Designing a helical minibinder against an acyl-CoA thioesterase

The target is an acyl-CoA thioesterase from the Bacteroidota/Chlorobiota group, or possibly one domain of it: MLKHVSKVRVRYADTDQMKVVYHGRYFEYFEQARGDMLRGLGLPYAEIERQGVLIVVIEAFAKYKKSLTYDDLLEIETTVREAPVAKIRIEYRVFREGDPDPFVEGYTVHSFLNAATGRPTRAPAQLIQLIEEALNVPGQRRA

The starting binder has 81 residues: QDLFDILMNRALDILDYLSSGNIDDEDEMRKGLQGLKDIEDMVKALAKENGSEDDEEAAEDAEDVREAGEEIFEAWLRRNQ

Predicted complex (target, then binder):
Amino acid sequence: MLKHVSKVRVRYADTDQMKVVYHGRYFEYFEQARGDMLRGLGLPYAEIERQGVLIVVIEAFAKYKKSLTYDDLLEIETTVREAPVAKIRIEYRVFREGDPDPFVEGYTVHSFLNAATGRPTRAPAQLIQLIEEALNVPGQRRA
Amino acid sequence: QDLFDILMNRALDILDYLSSGNIDDEDEMRKGLQGLKDIEDMVKALAKENGSEDDEEAAEDAEDVREAGEEIFEAWLRRNQ
């Protein structure tokens, strides 16, 4: 599987009146983490967009297991388990540095649009290739 | 909503199905490919009737989806022969 880890420091502005991270903020952390993952593959969002494809969130889910607070250092693990065809599913696990148990878990599902027309299209071939190369783990191929 | 959107979403659903790894039957694979070819033909015919650049780009996208389906089928044949 393809994995990437991003680090984010919780800012005071990220917290609500209960002094914990506002639940909606985690979707922004997810966005940063998947952007970092694509950048790490060598195919950042800007390059996909220059190639004429937009990536659109069609599903987002978060399960909040434990609260995080101001000045916590987060490690956000993204996981992609299969190369996209028409959609890509990205999974997220949010850890506090030094704590092995996830504080938040979630996923997003994305579709692809032709940027010129706004109409549905398939995943870019270069994205598929890069993810397939990263997924080539010995003993994990389908028979 | 848009007929192009409906056709393209159906083509993408077929492509997802062909790529799923859940098909053991060559006839089922061929039916899926025929569906992609039929949709490509419908999109191209509609684009020709309307003539806009956006519609011609949709026709190119439909052709690309059908070509991807053919690649999936060729890979499937190699694994099953």

The site consists mainly of two target loops, one around V85 and A86 and the other running from A116 to R122, beside the strand residue N114. The binder meets it with helices 1 and 3. All structures and outcomes here are computed predictions, not measurements. Each step edits the parent sequence, meaning the best design so far. Edited residues belong to the binder, and their contact partners belong to the target.

The first step makes M8->V and L15->P in helix 1, and D55->Y and E57->K in helix 3. M8 lies against P120 and L15 against V85 and R122, while D55 forms a salt bridge with R119 and E57 hydrogen bonds to N114. Predicted binding is greatly reduced, with no reliable binding geometry. Proline may disrupt the helix, and losing acids probably suits this arginine-bearing loop poorly.

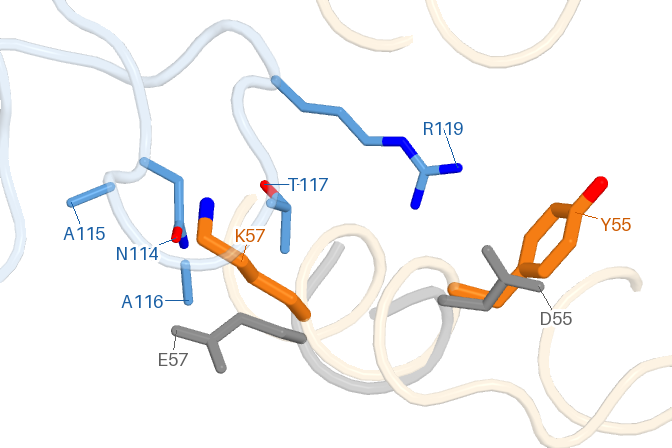
E57->K and D55->Y overlaid on the parent pose near N114, T117 and R119, with old side chains gray, new ones orange and target residues blue. In every panel, a dashed line is a polar contact in that particular model; the discussion ignores those that don't recur across predictions.

Next come D2->S, A58->S and D61->I. D2, near the binder's amino terminus, pairs with R119, A58 grazes that arginine, and D61 hydrogen bonds to N114. The variant scores below the parent sequence. S58 gains a hydrogen bond to R119 and I61 rests on T121, but the salt bridges from D2 and D5 and the bond from position 61 disappear, which may outweigh the gains.

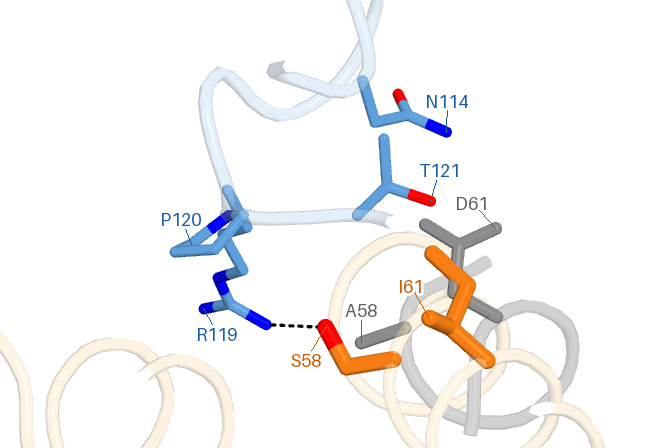
D61->I and A58->S beside N114, R119 and T121.

The third step combines D5->E, D54->M and E57->F. D5 contacts R119 and P120, D54 touches T117 and bonds through its backbone to R119, and E57 reaches N114 and T117. The set is predicted to be very damaging and yields no dependable pose. Greasy side chains may be a poor match for this polar part of the site.

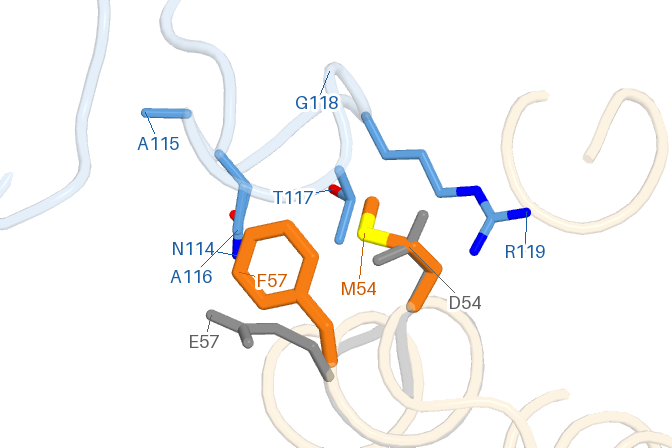
E57->F and D54->M overlaid on the parent pose near N114, T117 and R119.

The fourth step tries N9->W, E57->I and D64->E. N9 rests on P120, E57 bonds to N114, and D64 forms a salt bridge with R122. These edits are predicted to impair binding. W9 covers S111 as well as P120, but I57 cannot bond to N114, and both E64 and binder L15 largely lose touch with R122. Those losses could mask any benefit from the tryptophan.

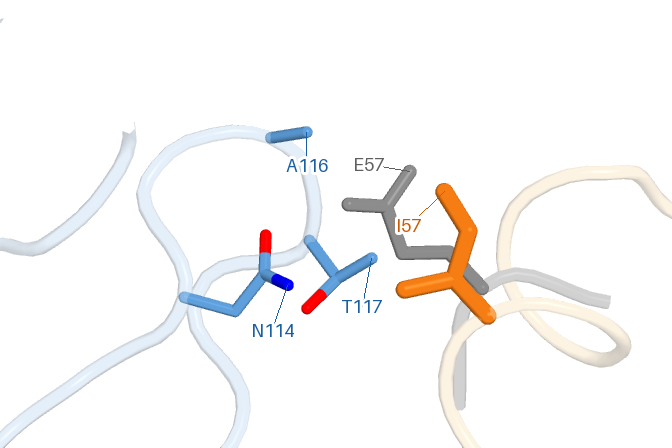
E57->I beside N114, A116 and T117.

The fifth step makes S19->Y, A58->S and V65->T. S19 only brushes V85, A58 brushes R119, and V65 has no stable partner. Predicted binding is improved, and this variant becomes the parent sequence. Y19 lies over A83 and V85 and hydrogen bonds to E132, S58 bonds to R119, and T65 remains unpaired. The wider coverage plausibly offsets the loss of the D5 salt bridge and of contacts from L12 and D16 to A86.

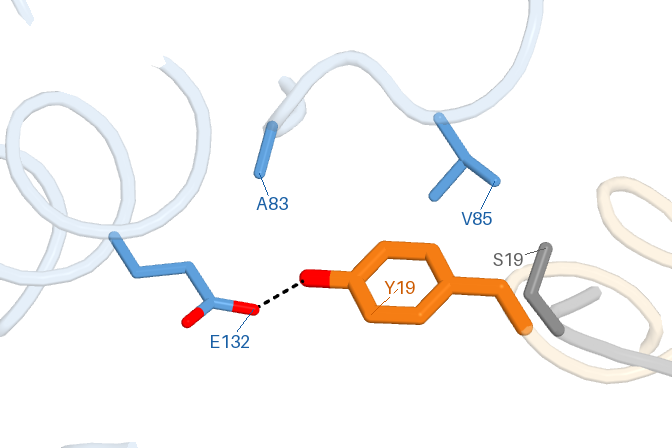
S19->Y with A83, V85 and E132.

The sixth step brings D2->A, L12->Y, D64->M and A68->V. D2 and D64 pair with R119 and R122 respectively, L12 sits against P120, T121 and R122, and A68 touches R122. The result scores far below the parent sequence, without a credible placement. Tyrosine may crowd the middle of the interface just as salt bridges vanish on either side.

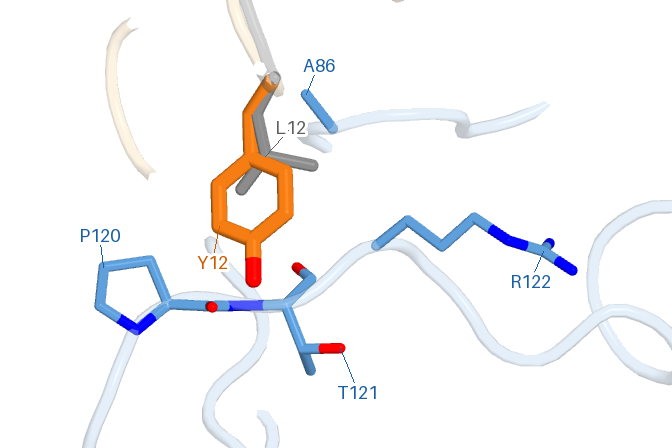
L12->Y overlaid on the parent pose near A86, P120, T121 and R122.

In the seventh step, L12->N, L15->I, Y19->R and E57->Y replace the leucines lying against R122, the tyrosine over A83 and V85, and the glutamate bonded to N114. Predicted binding drops sharply, and the arrangement is uncertain. Polar residues at 12 and 19 would probably erode the nonpolar face of helix 1.

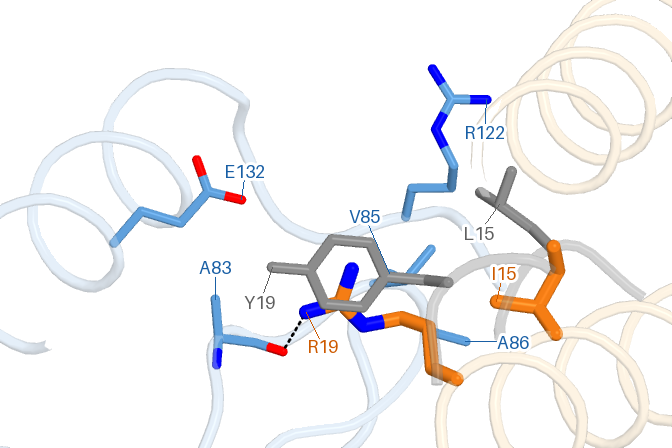
Y19->R and L15->I near A83, V85, R122 and E132.

The eighth step makes L12->M, at the contact with P120 to R122, together with Y19->E and D61->T, whose old side chains bond to E132 and N114. It is predicted to impair binding severely. M12 keeps the leucine's partners and adds A86, and binder D13 finds K87. However, E19 retains only V85, and T61 trades its N114 bond for contact with T121, so these losses are the likelier cause.

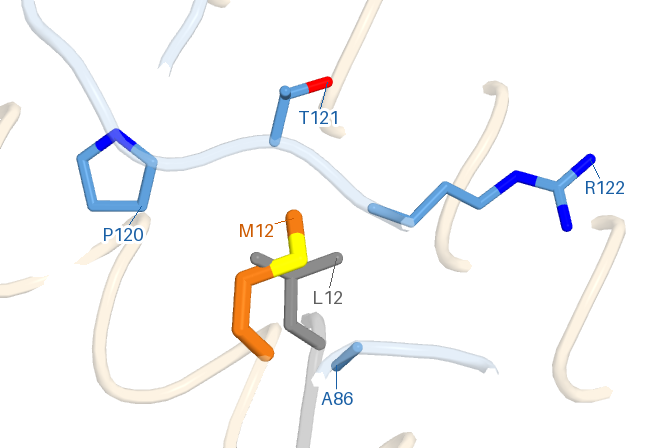
L12->M among A86, P120, T121 and R122.

The ninth step introduces F4->I, N9->W and D16->E. F4 leans on R119, N9 touches P120, and D16 now scarcely reaches V85 and A86. The combination is predicted to be advantageous and is carried forward. I4 stays on R119, while W9 spreads over S111, L113 and P120. The longer E16 hydrogen bonds to the backbone of A86 and K87, L12 regains A86, and D13 pairs with K87, although Y19 loses A83 and E132. Tryptophan appeared in the lower-scoring fourth variant too, so its value is unresolved, but a broad ring and a backbone-reaching carboxylate both appear to fit here.

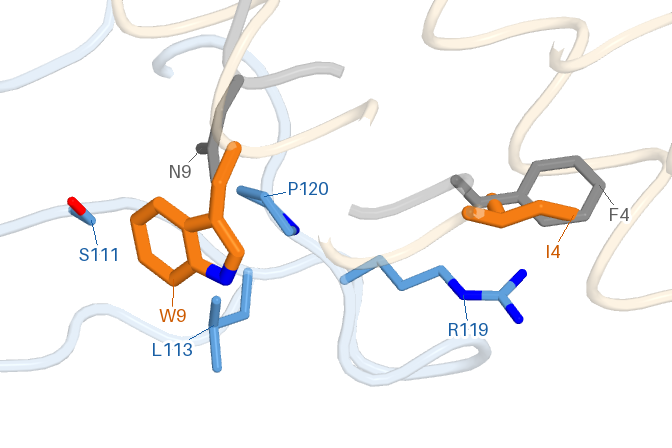
N9->W and F4->I with S111, L113, R119 and P120.

The tenth step tests I4->D, W9->T, Y19->F and D54->T, whose old residues touch R119, the patch around L113, V85 and T117 respectively. The variant scores far lower and has no trustworthy pose. Smaller, more polar side chains at 4 and 9 probably give up useful buried surface.

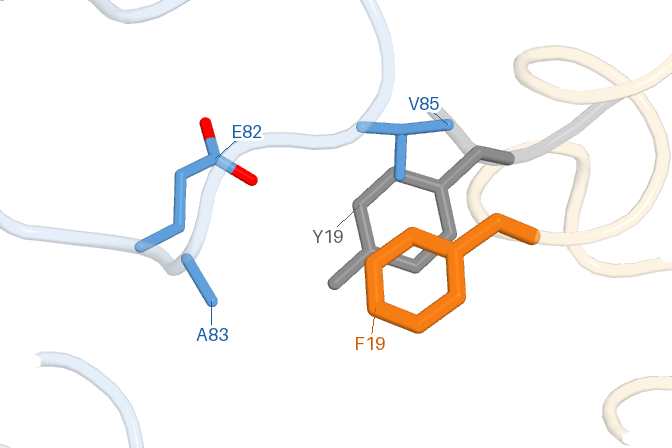
Y19->F near E82, A83 and V85.

The eleventh step makes D2->K, L12->K and Y19->F. D2 pairs with R119, L12 nestles between A86 and the P120 loop, and Y19 rests on V85. Predicted binding is much reduced, with no convincing complex. Lysines near R119 and R122 would be expected to repel them, and K12 would also put charge in a tightly packed position.

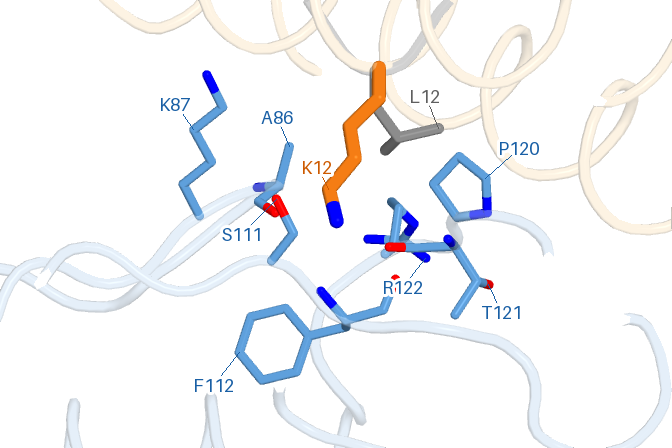
L12->K overlaid on the parent pose near A86, P120 and R122.

The twelfth step edits helix 3 with E53->P, D54->A, A62->M and D64->G. E53 and A62 have no lasting target contact, D54 touches T117, and D64 pairs with R122. This is predicted to improve binding and gives the new parent sequence. P53 and M62 remain unpaired, and A54 and G64 hardly meet the target. Yet T65 and the backbone of D61 now hydrogen bond to R122, which leaves A68, and M8 gains R119. Removing the side chain at 64 may let R122 settle against the helix, though no edit is isolated.

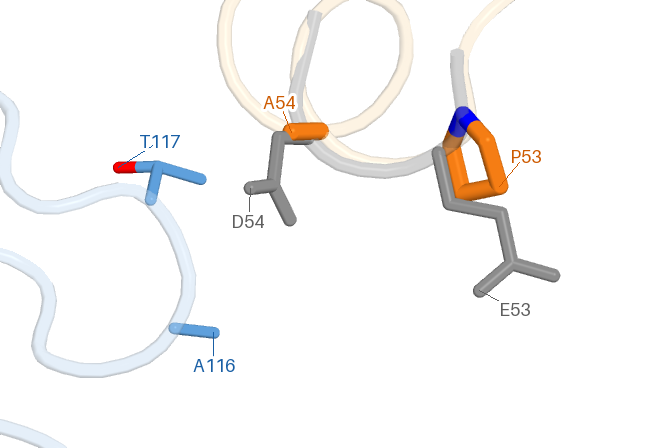
D54->A and E53->P near A116 and T117.

The thirteenth step applies D5->Y, Y19->F, E57->M and D61->Q. D5 skims G118 to P120, Y19 now bonds to the A83 backbone, and E57 and D61 both bond to N114. The edits are predicted to be highly damaging, leaving the pose in doubt. Losing the tyrosine hydroxyl and both carboxylates at N114 may loosen the two ends of the interface together.

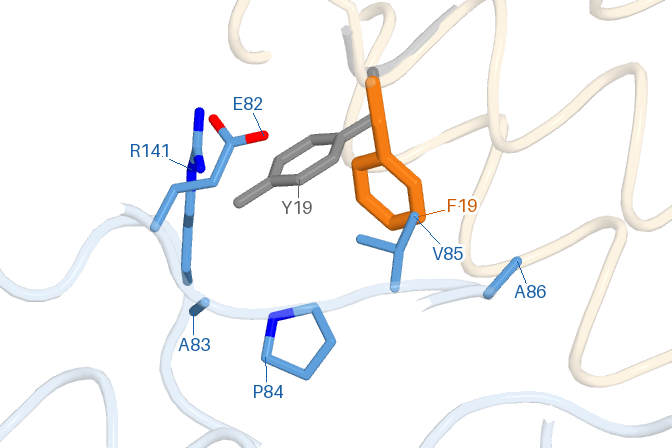
Y19->F overlaid on the parent pose near E82, A83 and V85.

The fourteenth step makes L15->R, E16->M and A68->L. L15 contacts V85 and R122, E16 holds the backbone of A86 and K87, and A68 is marginally in reach of R122. Predicted binding falls steeply, and no clear pose emerges. Methionine cannot reproduce the glutamate's hydrogen bonds, and R15 probably repels R122.

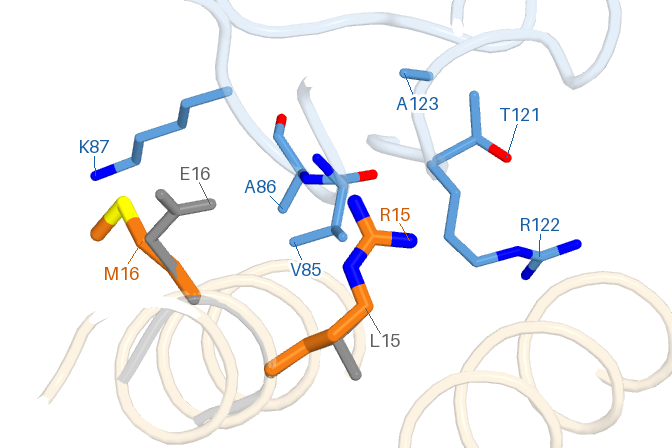
E16->M and L15->R overlaid on the parent pose near V85, A86, K87 and R122.

The fifteenth step combines Y19->W, S58->W and G64->D. Y19 bonds to A83, S58 bonds to R119, and G64 lies at the fringe of R122. The variant scores far below the parent sequence and lacks a reliable placement. Aspartate at 64 was compatible with earlier parents, so suspicion falls more on the tryptophans, which remove hydroxyls and add bulk.

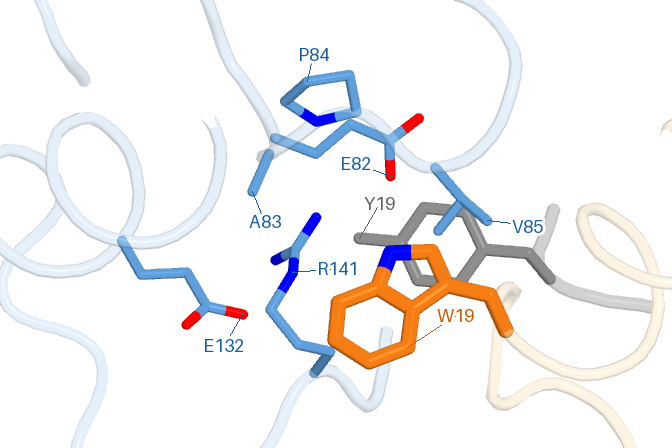
Y19->W near E82, A83 and V85.

The sixteenth step makes L46->I, P53->E and A54->K. L46, in helix 2, and P53 make no steady target contact, and A54 only grazes T117 and R119. Predicted binding is essentially unchanged, and the parent sequence is retained. I46 and E53 stay clear of the target. K54 lies against T117 and R119, where added contact may be cancelled by the nearby like charge.

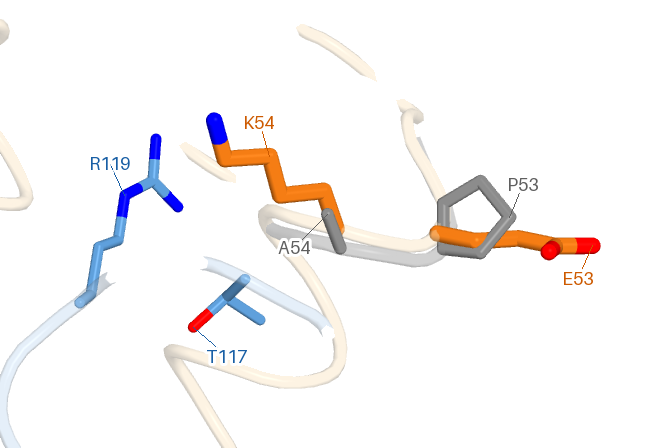
A54->K and P53->E beside T117 and R119.

The seventeenth step tries L12->P, E16->L, E57->L and G64->A. L12 bridges both target loops, E16 bonds to A86 and K87, E57 bonds to N114, and G64 skirts R122. The set is predicted to impair binding greatly. P12 keeps only P120, neither new leucine can make the glutamates' bonds, and A64 adds little. Although D5 regains R119, binder M8, L15 and Y19 all lose contacts, suggesting that proline unsettles helix 1.

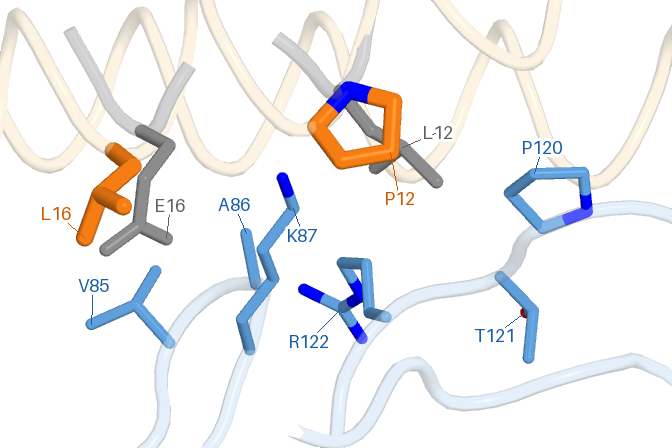
L12->P and E16->L with A86, K87, P120 and R122.

The best design overall comes from the twelfth step and retains the edits of the fifth and ninth. It scores far above the start and has a confidently predicted interface: QDLIDILMWRALDILEYLYSGNIDDEDEMRKGLQGLKDIEDMVKALAKENGSPADEESAEDMEGTREAGEEIFEAWLRRNQ

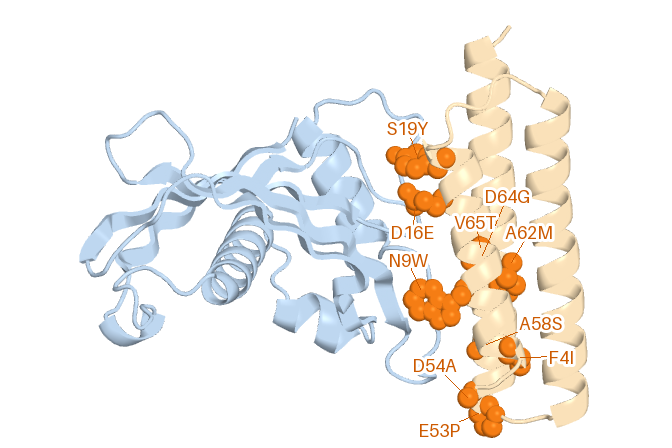
The final complex, with the target pale blue, the binder pale orange and side chains that differ from the start as orange spheres.

For this target, the predictions favor a nonpolar face on helix 1, edged by acids and hydroxyls. Binder L12 sits at its center between the target loops, with L15 on V85 and R122, I4 and M8 on R119, and W9 across S111, L113 and P120. Along the A86 loop, the favored pattern is E16 reaching the backbone, D13 pairing with K87, Y19 bonding to A83 and S20 bonding to E82. Along the other loop, it is D2, D55 and S58 at R119, acids at 57 and 61 for N114, and T65 at R122, where glycine can occupy position 64.

The predictions disfavor sets of edits that put proline into helix 1, place positive charge at 2, 12 or 15, or remove the polar groups at 16, 19, 57 and 61. Positions 46, 53 and 54 appear more permissive. Because every step changes several residues, these preferences are inferred from combinations.